# An antibody against the helical face of a glycosyltransferase

A lone tryptophan sits at the end of a helix in our target, with glutamates on either side. The target is a glycosyltransferase from Eubacteriales, possibly just one domain, and the binder is an antibody Fv.

Target: MRSLDMKYSVLMPVYRKENPSYFYRAALSMMKQSVPPDEFVLVCDGPLTEELDAVIRELEETWFEQVKVVRLPENRGI

Starting design: VH: EVQLQESGPGLVQPSQSLSITCTVSGFSDNYKGVHWVRQSPGKGLEWLGVIFLVDVTDYNAAFISRLSISKDNSKSQVFFKMNSLQTNDTAIYFCVRPEYGRPAFEYWGQGTLVTVSA VL: DVLMTQTPLSLPVSLGDQASISCRSSQTLLTSKGNNRLEWYLQKPGQSPKLLIYKASNRFSGVPDRFSGSGSGTDFTLKISRVEAADLGVYYCFQSYFFQLTFGGGTKLEIK

In silico complex, binder last:
């Protein structure tokens, strides 16, 4: 039996060449864990495409209490 | 101001497939995930699945082997298809969506009754 | 899956009575930000469900103040201070924290 009070964070990098559908599926998979993360941090490694920004906005609006977005000013290859 | 309306077949025979279309006003301007919920006499309300902006779907595990949800953005329509119907699939089927970024469903369609009978 | 258990299944009342409906979840619905992702819906006969309460205690727009939601974590209550005929129907709780999303079994509020 798992502990009743398990807390953890997930960190996921995103850069402009990410496939938006595969990215969203990966993010959703993490949110669907039987013990979902307390915090799901998206690290945007440089400016993103308009489509990726829209997908990230949908993710934020749907899971706003768990999702945090950190935007780096330029791609550093995280 | 958001309106959803289901259009379905009414009567389906056992083992056949069910197809329902949900037409959503204001679909493309501010997309929110469109969910499907059904209501049956024996089980009340059951969440069935959702389709998100980039056509990513998530399904209730009990239905995943026979349910598919898709959409056509140009027609403002979401499509629900469920295979291998049995009599216990008789239910009112709703398409629903949230207004804000949480899956509290502010907008419900009127529902469409689907009866599965030999 | 998160199991949502409502009690009672049927709640007979007289108009003007106070009514109280319980919902229990098999896992905590309290997020790290202090919000309970628990909703209440009312389905009147012949209608689609309508949102009453979100985040356990917030009344949705247009919902009379005789409806109040309370509770946290795994135990939640919907109270109606003075039942009116318009309040009759089936009440459902709903958890919106864990996918797969799940409803309670419903509580039918009906006249004695």
């Amino acid at each position: 039996m798992r502990s009743l009070d398990m807390k953890y964070s997930v960190l996921m990098p995103v850069y402009r060449k990410e496939n938006p559908s595969y990215f969203y599926r990966a993010a959703l998979s993490m949110m669907k864990q039987s013990v979902p993360p307390d915090e799901f941090v998206l690290v945007c490694d440089g400016p993103l495409t308009e489509e990726l920004d829209a997908v990230i906005r949908e993710l934020e609006e749907t899971w706003f209490e768990q999702v945090k977005v950190v935007r780096l000013p330029e791609n550093r290859g995280i | 101001e958001v309106q959803l309306q289901e259009s379905g077949p009414g009567l389906v025979q056992p083992s056949q497939s069910l197809s329902i279309t949900c037409t959503v006003s204001g679909f493309s301007d501010n997309y929110k995930g469109v969910h499907w919920v059904r209501q049956s006499p024996g089980k009340g309300l059951e969440w069935l699945g959702v389709i998100f902006l980039v056509d990513v779907t998530d399904y209730n595990a009990a239905f995943i082997s026979r349910l598919s949800i898709s959409k056509d953005n140009s027609k403002s329509q979401v499509f629900f298809k469920m295979n291998s119907l049995q009599t216990n699939d008789t239910a009112i089927y709703f398409c629903v969506r949230p207004e804000y970024g949480r899956p509290a469903f502010e907008y419900w369609g009127q529902g469409t009754l689907v009866t599965v009978s030999a | 899956d998160v199991l949502m258990t409502q009690t009672p299944l049927s709640l007979p009342v007289s108009l003007g009575d106070q009514a109280s409906i319980s919902c229990r979840s098999s896992q905590t619905l309290l997020t790290s930000k202090g919000n309970n992702r628990l909703e209440w819906y009312l389905q009147k006969p012949g209608q689609s469900p309508k949102l009453l309460i979100y985040k356990a205690s917030n009344r949705f727009s247009g919902v009379p103040d005789r409806f109040s939601g309370s509770g946290s974590g795994t135990d939640f209550t919907l109270k109606i201070s003075r039942v009116e005929a318009a309040d009759l129907g089936v009440y459902y709780c709903f958890q919106s924290y864990f996918f797969q999303l799940t409803f309670g079994g419903g509580t039918k509020l009906e006249i004695k």

Nothing here was measured: the structures were computed, and each effect on binding reflects how a structure prediction model judged the interface. Numbering runs sequentially along each chain. Antibody residues are marked heavy or light, and the rest belong to the target.

At the start, heavy CDR-H2 lay against the helices bearing Tyr24 and Glu58, while CDR-H3 made backbone hydrogen bonds with Glu61. Light CDR-L1 gathered around Glu65, and light Phe99 rested on Lys32 and that tryptophan, Trp63. Each round mutated the best design so far, the parent sequence.

## The heavy chain along the helices

Round 1 tried heavy G33N/R102E, and computed binding went down. In the parent, heavy Gly33 grazed Glu58 and heavy Arg102 bonded backbone to backbone with Glu61. The variant could not be placed reliably, but a new negative charge may have been unwelcome among these glutamates.

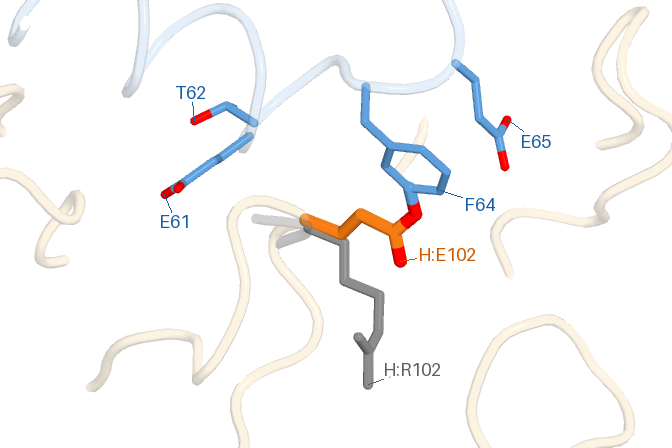
Heavy R102E near Glu61 and Glu65, with the old side chain gray, the new one orange and target residues blue. In every panel, a dashed line is a polar contact in that particular model; the text goes by what most predictions agree on, which may be fewer bonds.

With heavy F52L/L53I/P103K and light T31S, round 2 was more likely to bind, by the model, and became the parent sequence. Heavy Leu52 kept Tyr24 and Glu58 but gave up Leu28 and Trp63. Heavy Ile53 retained the backbone bond to Glu58 and spread from Ala54 onto Tyr24, Val55 and Glu58. Heavy Lys103 found no stable partner, and light Ser31 preserved the hydrogen bond to Glu65. Better nonpolar packing at heavy 53 may have helped, though no mutation was tested alone.

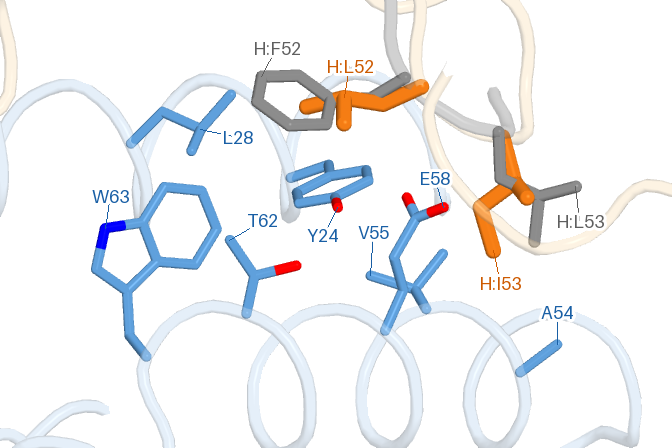
Heavy L53I and F52L among Tyr24, Leu28, Val55 and Glu58.

Round 3, heavy K32N/L52F with light S31K/K33H, was predicted to be very harmful. It removed heavy Lys32's salt bridge to Glu61, enlarged heavy Leu52, and replaced both light Ser31 and light Lys33, which had hydrogen bonded to Glu65. No dependable pose emerged to show which mattered.

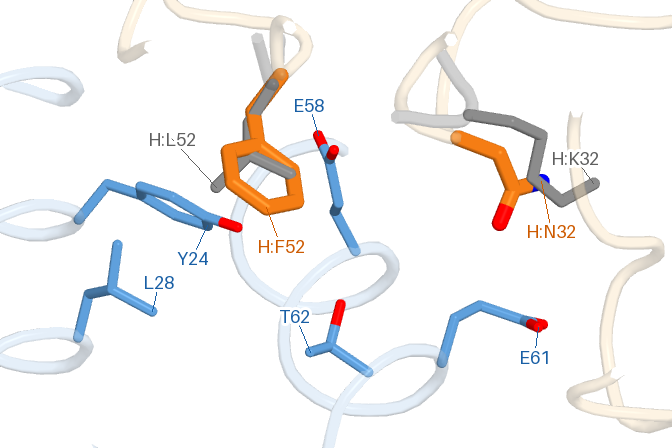
Heavy L52F and K32N with Tyr24, Glu58 and Glu61.

## The light-chain loops and their heavy-chain neighbors

Computed binding fell sharply in round 4, with heavy I53G/Y100F and light F98W/F99L. Heavy Tyr100 had leaned on Glu61, light Phe98 on Pro36 and light Phe99 on Lys32. The new arrangement was uncertain, although glycine necessarily discarded the side chain that heavy Ile53 had laid across the helices.

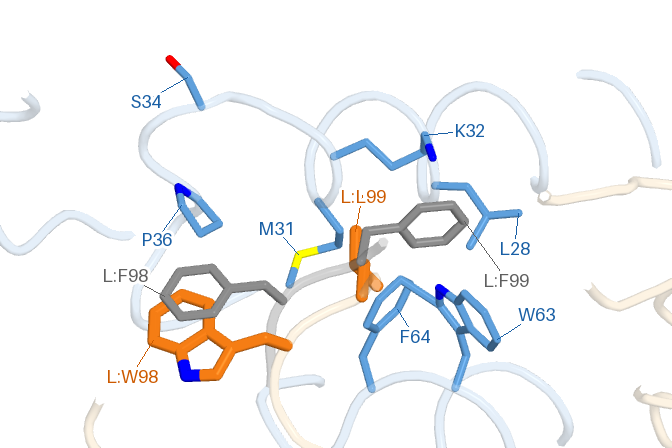
Light F99L and F98W near Lys32, Pro36 and Trp63.

In round 5, heavy K32R/Y100L with light S31K/S32D was predicted to be strongly deleterious. Both new heavy residues kept their predecessors' contacts with Glu61. Light Lys31, however, merely packed on Glu65 and Gln66 where serine had made a hydrogen bond, and light Lys33 lost Glu65. Light Asp32 dropped the serine's bond to Asp38, plausibly because like charges repel.

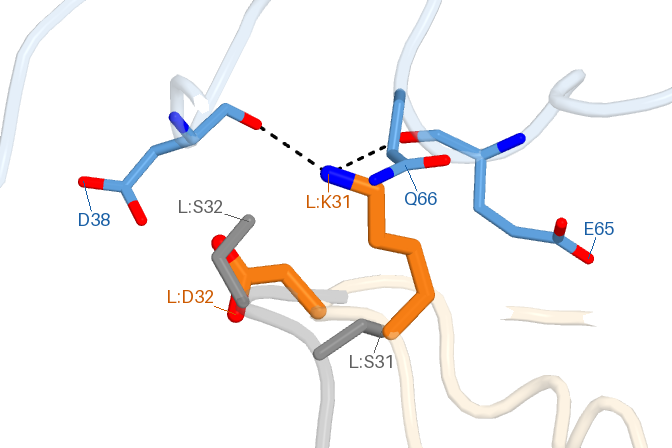
Light S31K and S32D beside Asp38, Glu65 and Gln66.

## CDR-H2 and the surface around Tyr24

Heavy L52F/V56I left round 6 far less likely to bind, by the model. Heavy Leu52 had touched Tyr24 and Glu58, and heavy Val56 had covered Ser21, Tyr24 and Arg25. The variant had no trustworthy pose. Crowding is possible, though the starting design had accommodated phenylalanine at heavy 52.

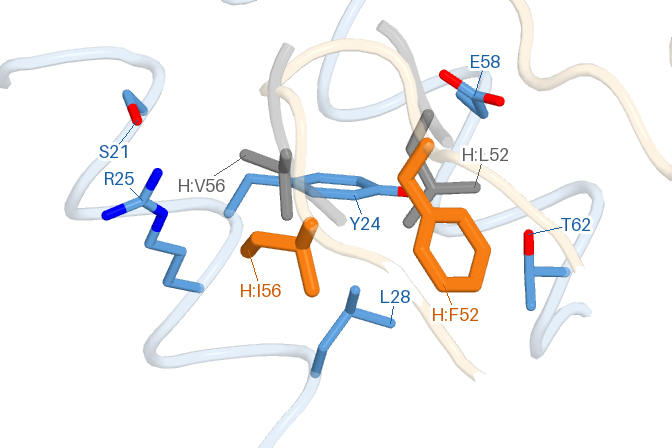
Heavy V56I and L52F around Ser21, Tyr24 and Arg25.

Round 7 paired heavy I53V with light R37M and was predicted to be beneficial, so both were carried forward. Valine kept the isoleucine's contacts, while light Met37 packed on Glu65, which arginine had only brushed. Elsewhere, heavy His35 reached Trp63, heavy Val54 bonded through its backbone to Ser21, and heavy Lys103 bonded to the Glu60 backbone. The gain may have come from this broader settling of the interface.

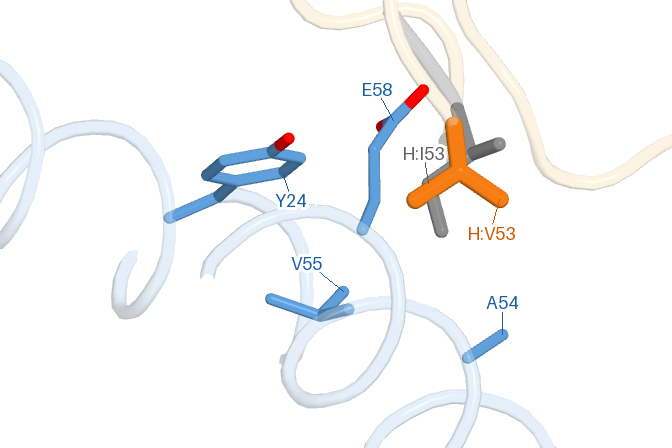
Heavy I53V against Tyr24, Ala54, Val55 and Glu58.

## Between the helices and the Glu65 loop

Heavy V54A/K103R, in round 8, was predicted to be harmful. The smaller heavy Ala54 lost Val55 and the bond to Ser21. Heavy Arg103 bonded to the Thr62 backbone but gave up the lysine's bond to Glu60 and salt bridge to Glu65. The pose shifted too, so keeping the charge did not keep the geometry.

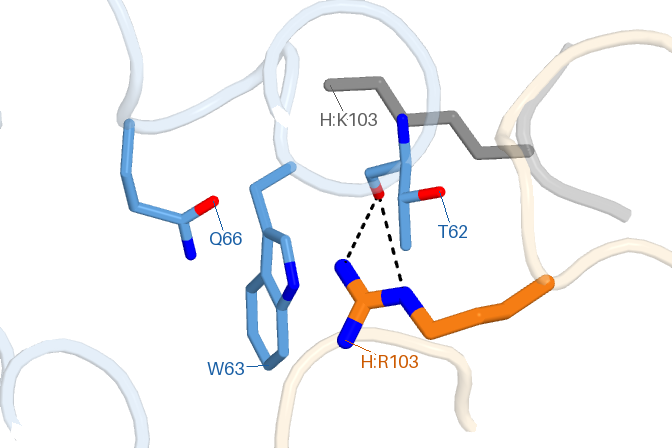
Heavy K103R near Thr62, Trp63 and Gln66, with the old binder laid onto the new pose.

Round 9 combined heavy G33Y/K103R, and computed binding dropped steeply. Heavy Tyr33 packed and hydrogen bonded with Glu58 and Thr62, where glycine had offered only a backbone bond to Glu58. Yet heavy Leu52 left Leu28 and heavy Val53 left Tyr24 and Ala54, as though the ring had pried them away. Heavy Arg103 again missed the salt bridge.

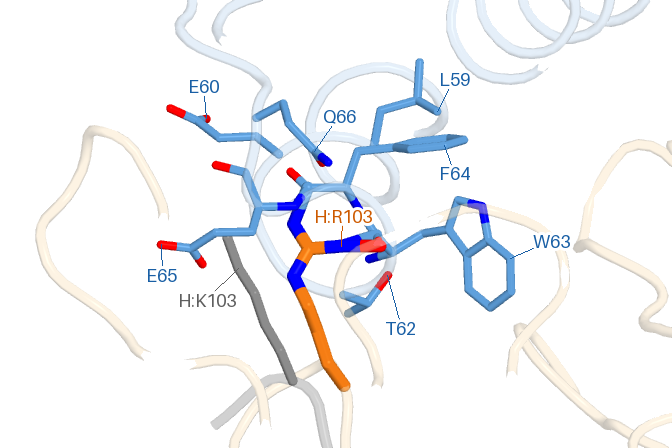
Heavy K103R among Glu60, Thr62, Trp63 and Glu65.

The model made round 10, heavy V54L/D58I/P98F/F105Y, less likely to bind. Heavy Leu54 exchanged Ser21 for Glu51. Heavy Ile58 reached Leu28 and Trp63 but sacrificed the aspartate's salt bridge to Lys32, perhaps a poor trade. Heavy Phe98 scarcely met Thr62, where proline had packed, and heavy 105 had no lasting contact in either form.

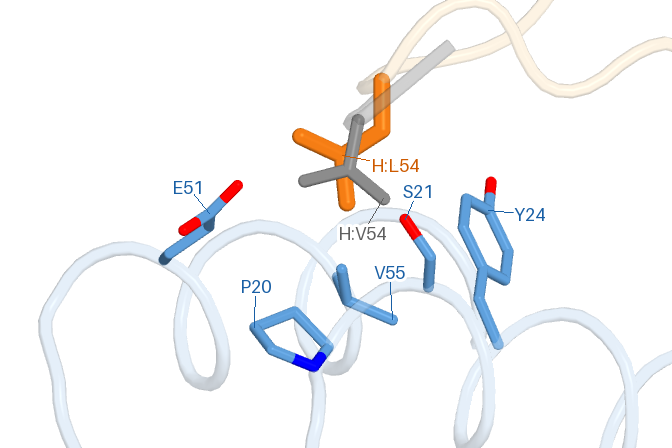
Heavy V54L with Pro20, Ser21, Glu51 and Val55.

Light S31K/F99R was predicted to be highly deleterious in round 11. Light Ser31 had bonded to Glu65, and light Phe99 had packed on Lys32 and Phe64. With no reliable pose, I can only suggest that lysine was too long for the serine's place, or that arginine repelled Lys32.

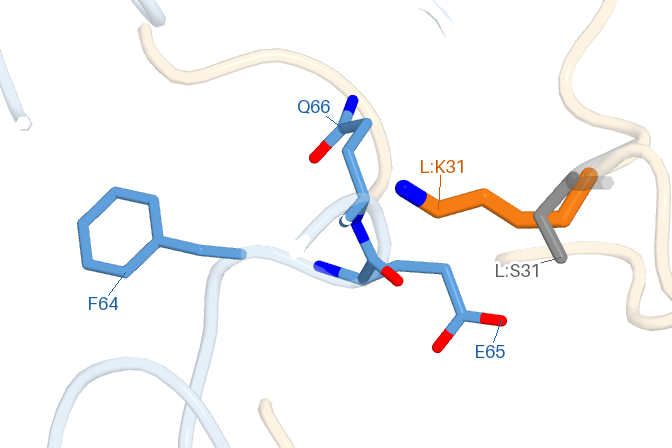
Light S31K near Phe64, Glu65 and Gln66, with the variant laid onto the earlier pose.

## Around Glu58 and Trp63

Round 12 brought heavy V53T and light K33R, and computed binding declined. Threonine kept the backbone bond to Glu58 but lost Ala54, and its hydroxyl may have suited this nonpolar patch poorly. Light Arg33 bonded to the Phe64 backbone in place of Glu65's, while heavy Gly33 lost its bond to Glu58.

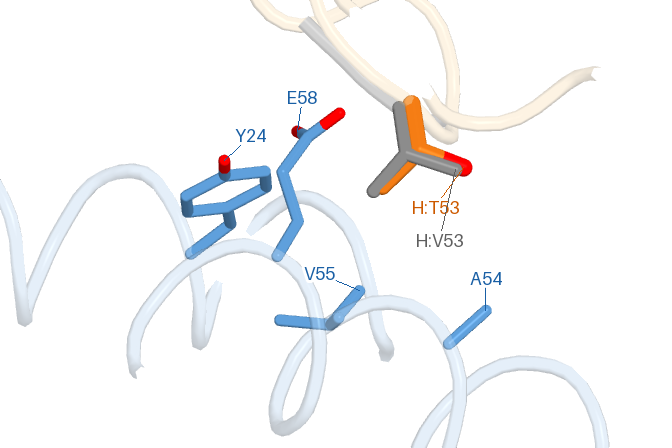
Heavy V53T beside Tyr24, Ala54, Val55 and Glu58.

For round 13, heavy G33K/L52I/F105W with light F99M was predicted to be severely harmful. Heavy Lys33 formed a salt bridge with Glu58, but heavy Val53 lost its backbone bond there, again suggesting little room at heavy 33. Heavy Ile52 lost Leu28, and heavy Trp105 made no steady contact. Light Met99 left Phe64 for Leu28, Met31 and Trp63. The new contacts evidently did not compensate.

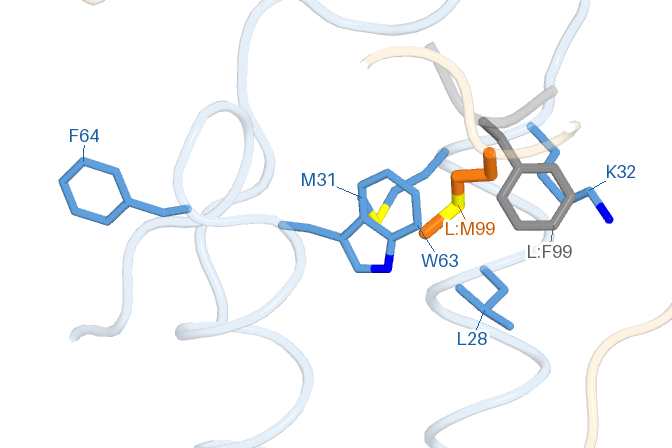
Light F99M among Leu28, Met31, Lys32, Trp63 and Phe64.

Round 14, heavy Y31I with light F94Q/Y97F/F98Y, was less likely to bind, by the model. Heavy Ile31 lost the tyrosine's contact with Ala54, and light 94 had no stable partner before or after. Light Phe97 gave up packing on Glu65 and a backbone bond to Gln66, and light Tyr98 left Pro36. Because the pose moved, these losses could have been indirect.

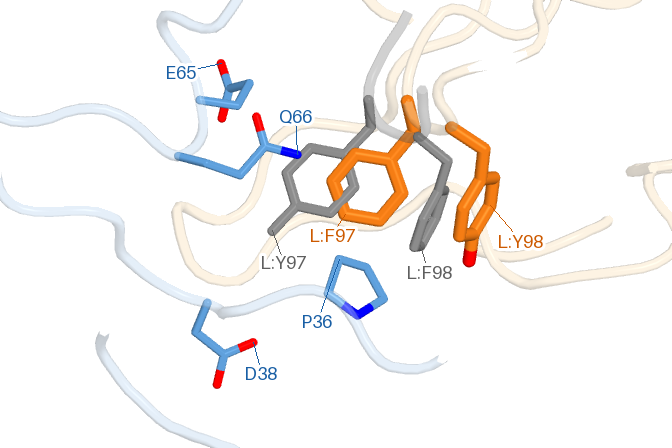
Light Y97F and F98Y near Pro36, Glu65 and Gln66.

Heavy K32L/V53I was predicted to be helpful in round 15, and was kept. Heavy Lys32, by now only skimming Glu58 and Thr62, gave way to a leucine that packed on Thr62. Heavy Ile53 held Tyr24, Val55 and Glu58 but not Ala54, and heavy Lys103 gained Phe64. The leucine's packing is a plausible explanation, though it was never isolated.

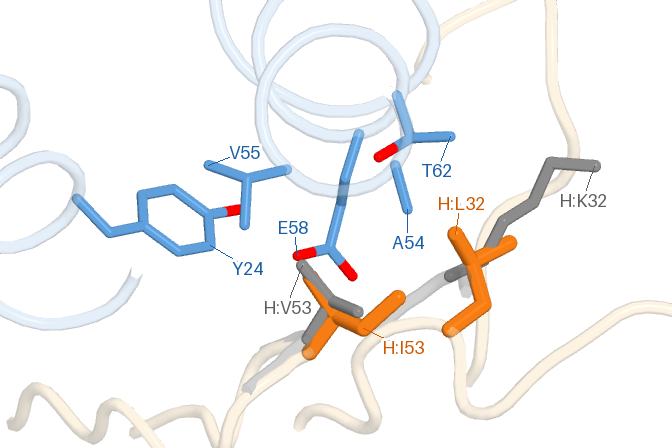
Heavy V53I and K32L with Tyr24, Val55, Glu58 and Thr62.

## The interface as a whole

That design was the best overall, with a confidently modelled interface and computed binding far above the start. It carried heavy K32L/F52L/L53I/P103K and light T31S/R37M.

Final design: VH: EVQLQESGPGLVQPSQSLSITCTVSGFSDNYLGVHWVRQSPGKGLEWLGVILIVDVTDYNAAFISRLSISKDNSKSQVFFKMNSLQTNDTAIYFCVRPEYGRKAFEYWGQGTLVTVSA VL: DVLMTQTPLSLPVSLGDQASISCRSSQTLLSSKGNNMLEWYLQKPGQSPKLLIYKASNRFSGVPDRFSGSGSGTDFTLKISRVEAADLGVYYCFQSYFFQLTFGGGTKLEIK

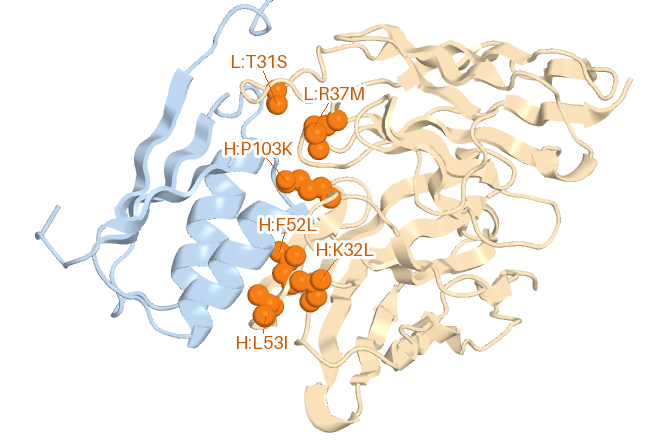
The final complex, with the target pale blue, the binder pale orange and side chains that differ from the start as orange spheres.

Since mutations always came in groups, the preferences at each position were inferred. Along the helices, the predictions favored aliphatic side chains: leucine at heavy 32 and 52, isoleucine or valine at heavy 53, and valine at heavy 54 and 56. Glycine at heavy 33 appeared to let the backbone approach Glu58.

Around Glu65, they favored lysine at heavy 103 and light 33, small hydrogen-bonding residues such as light Ser31 and Asn35, and methionine at light 37. Heavy Asp58 paired with Lys32, while light Tyr97, Phe98 and Phe99 supplied aromatic packing against Gln66, Pro36 and Trp63, respectively.

The predictions disfavored designs with any side chain at heavy 33, lysine at light 31, arginine for lysine at heavy 103 or light 33, or a replacement for light Phe99. Acidic as this site is, added positive charge was not enough, and the model seemed to prefer side chains that left neighboring packing and backbone bonds intact.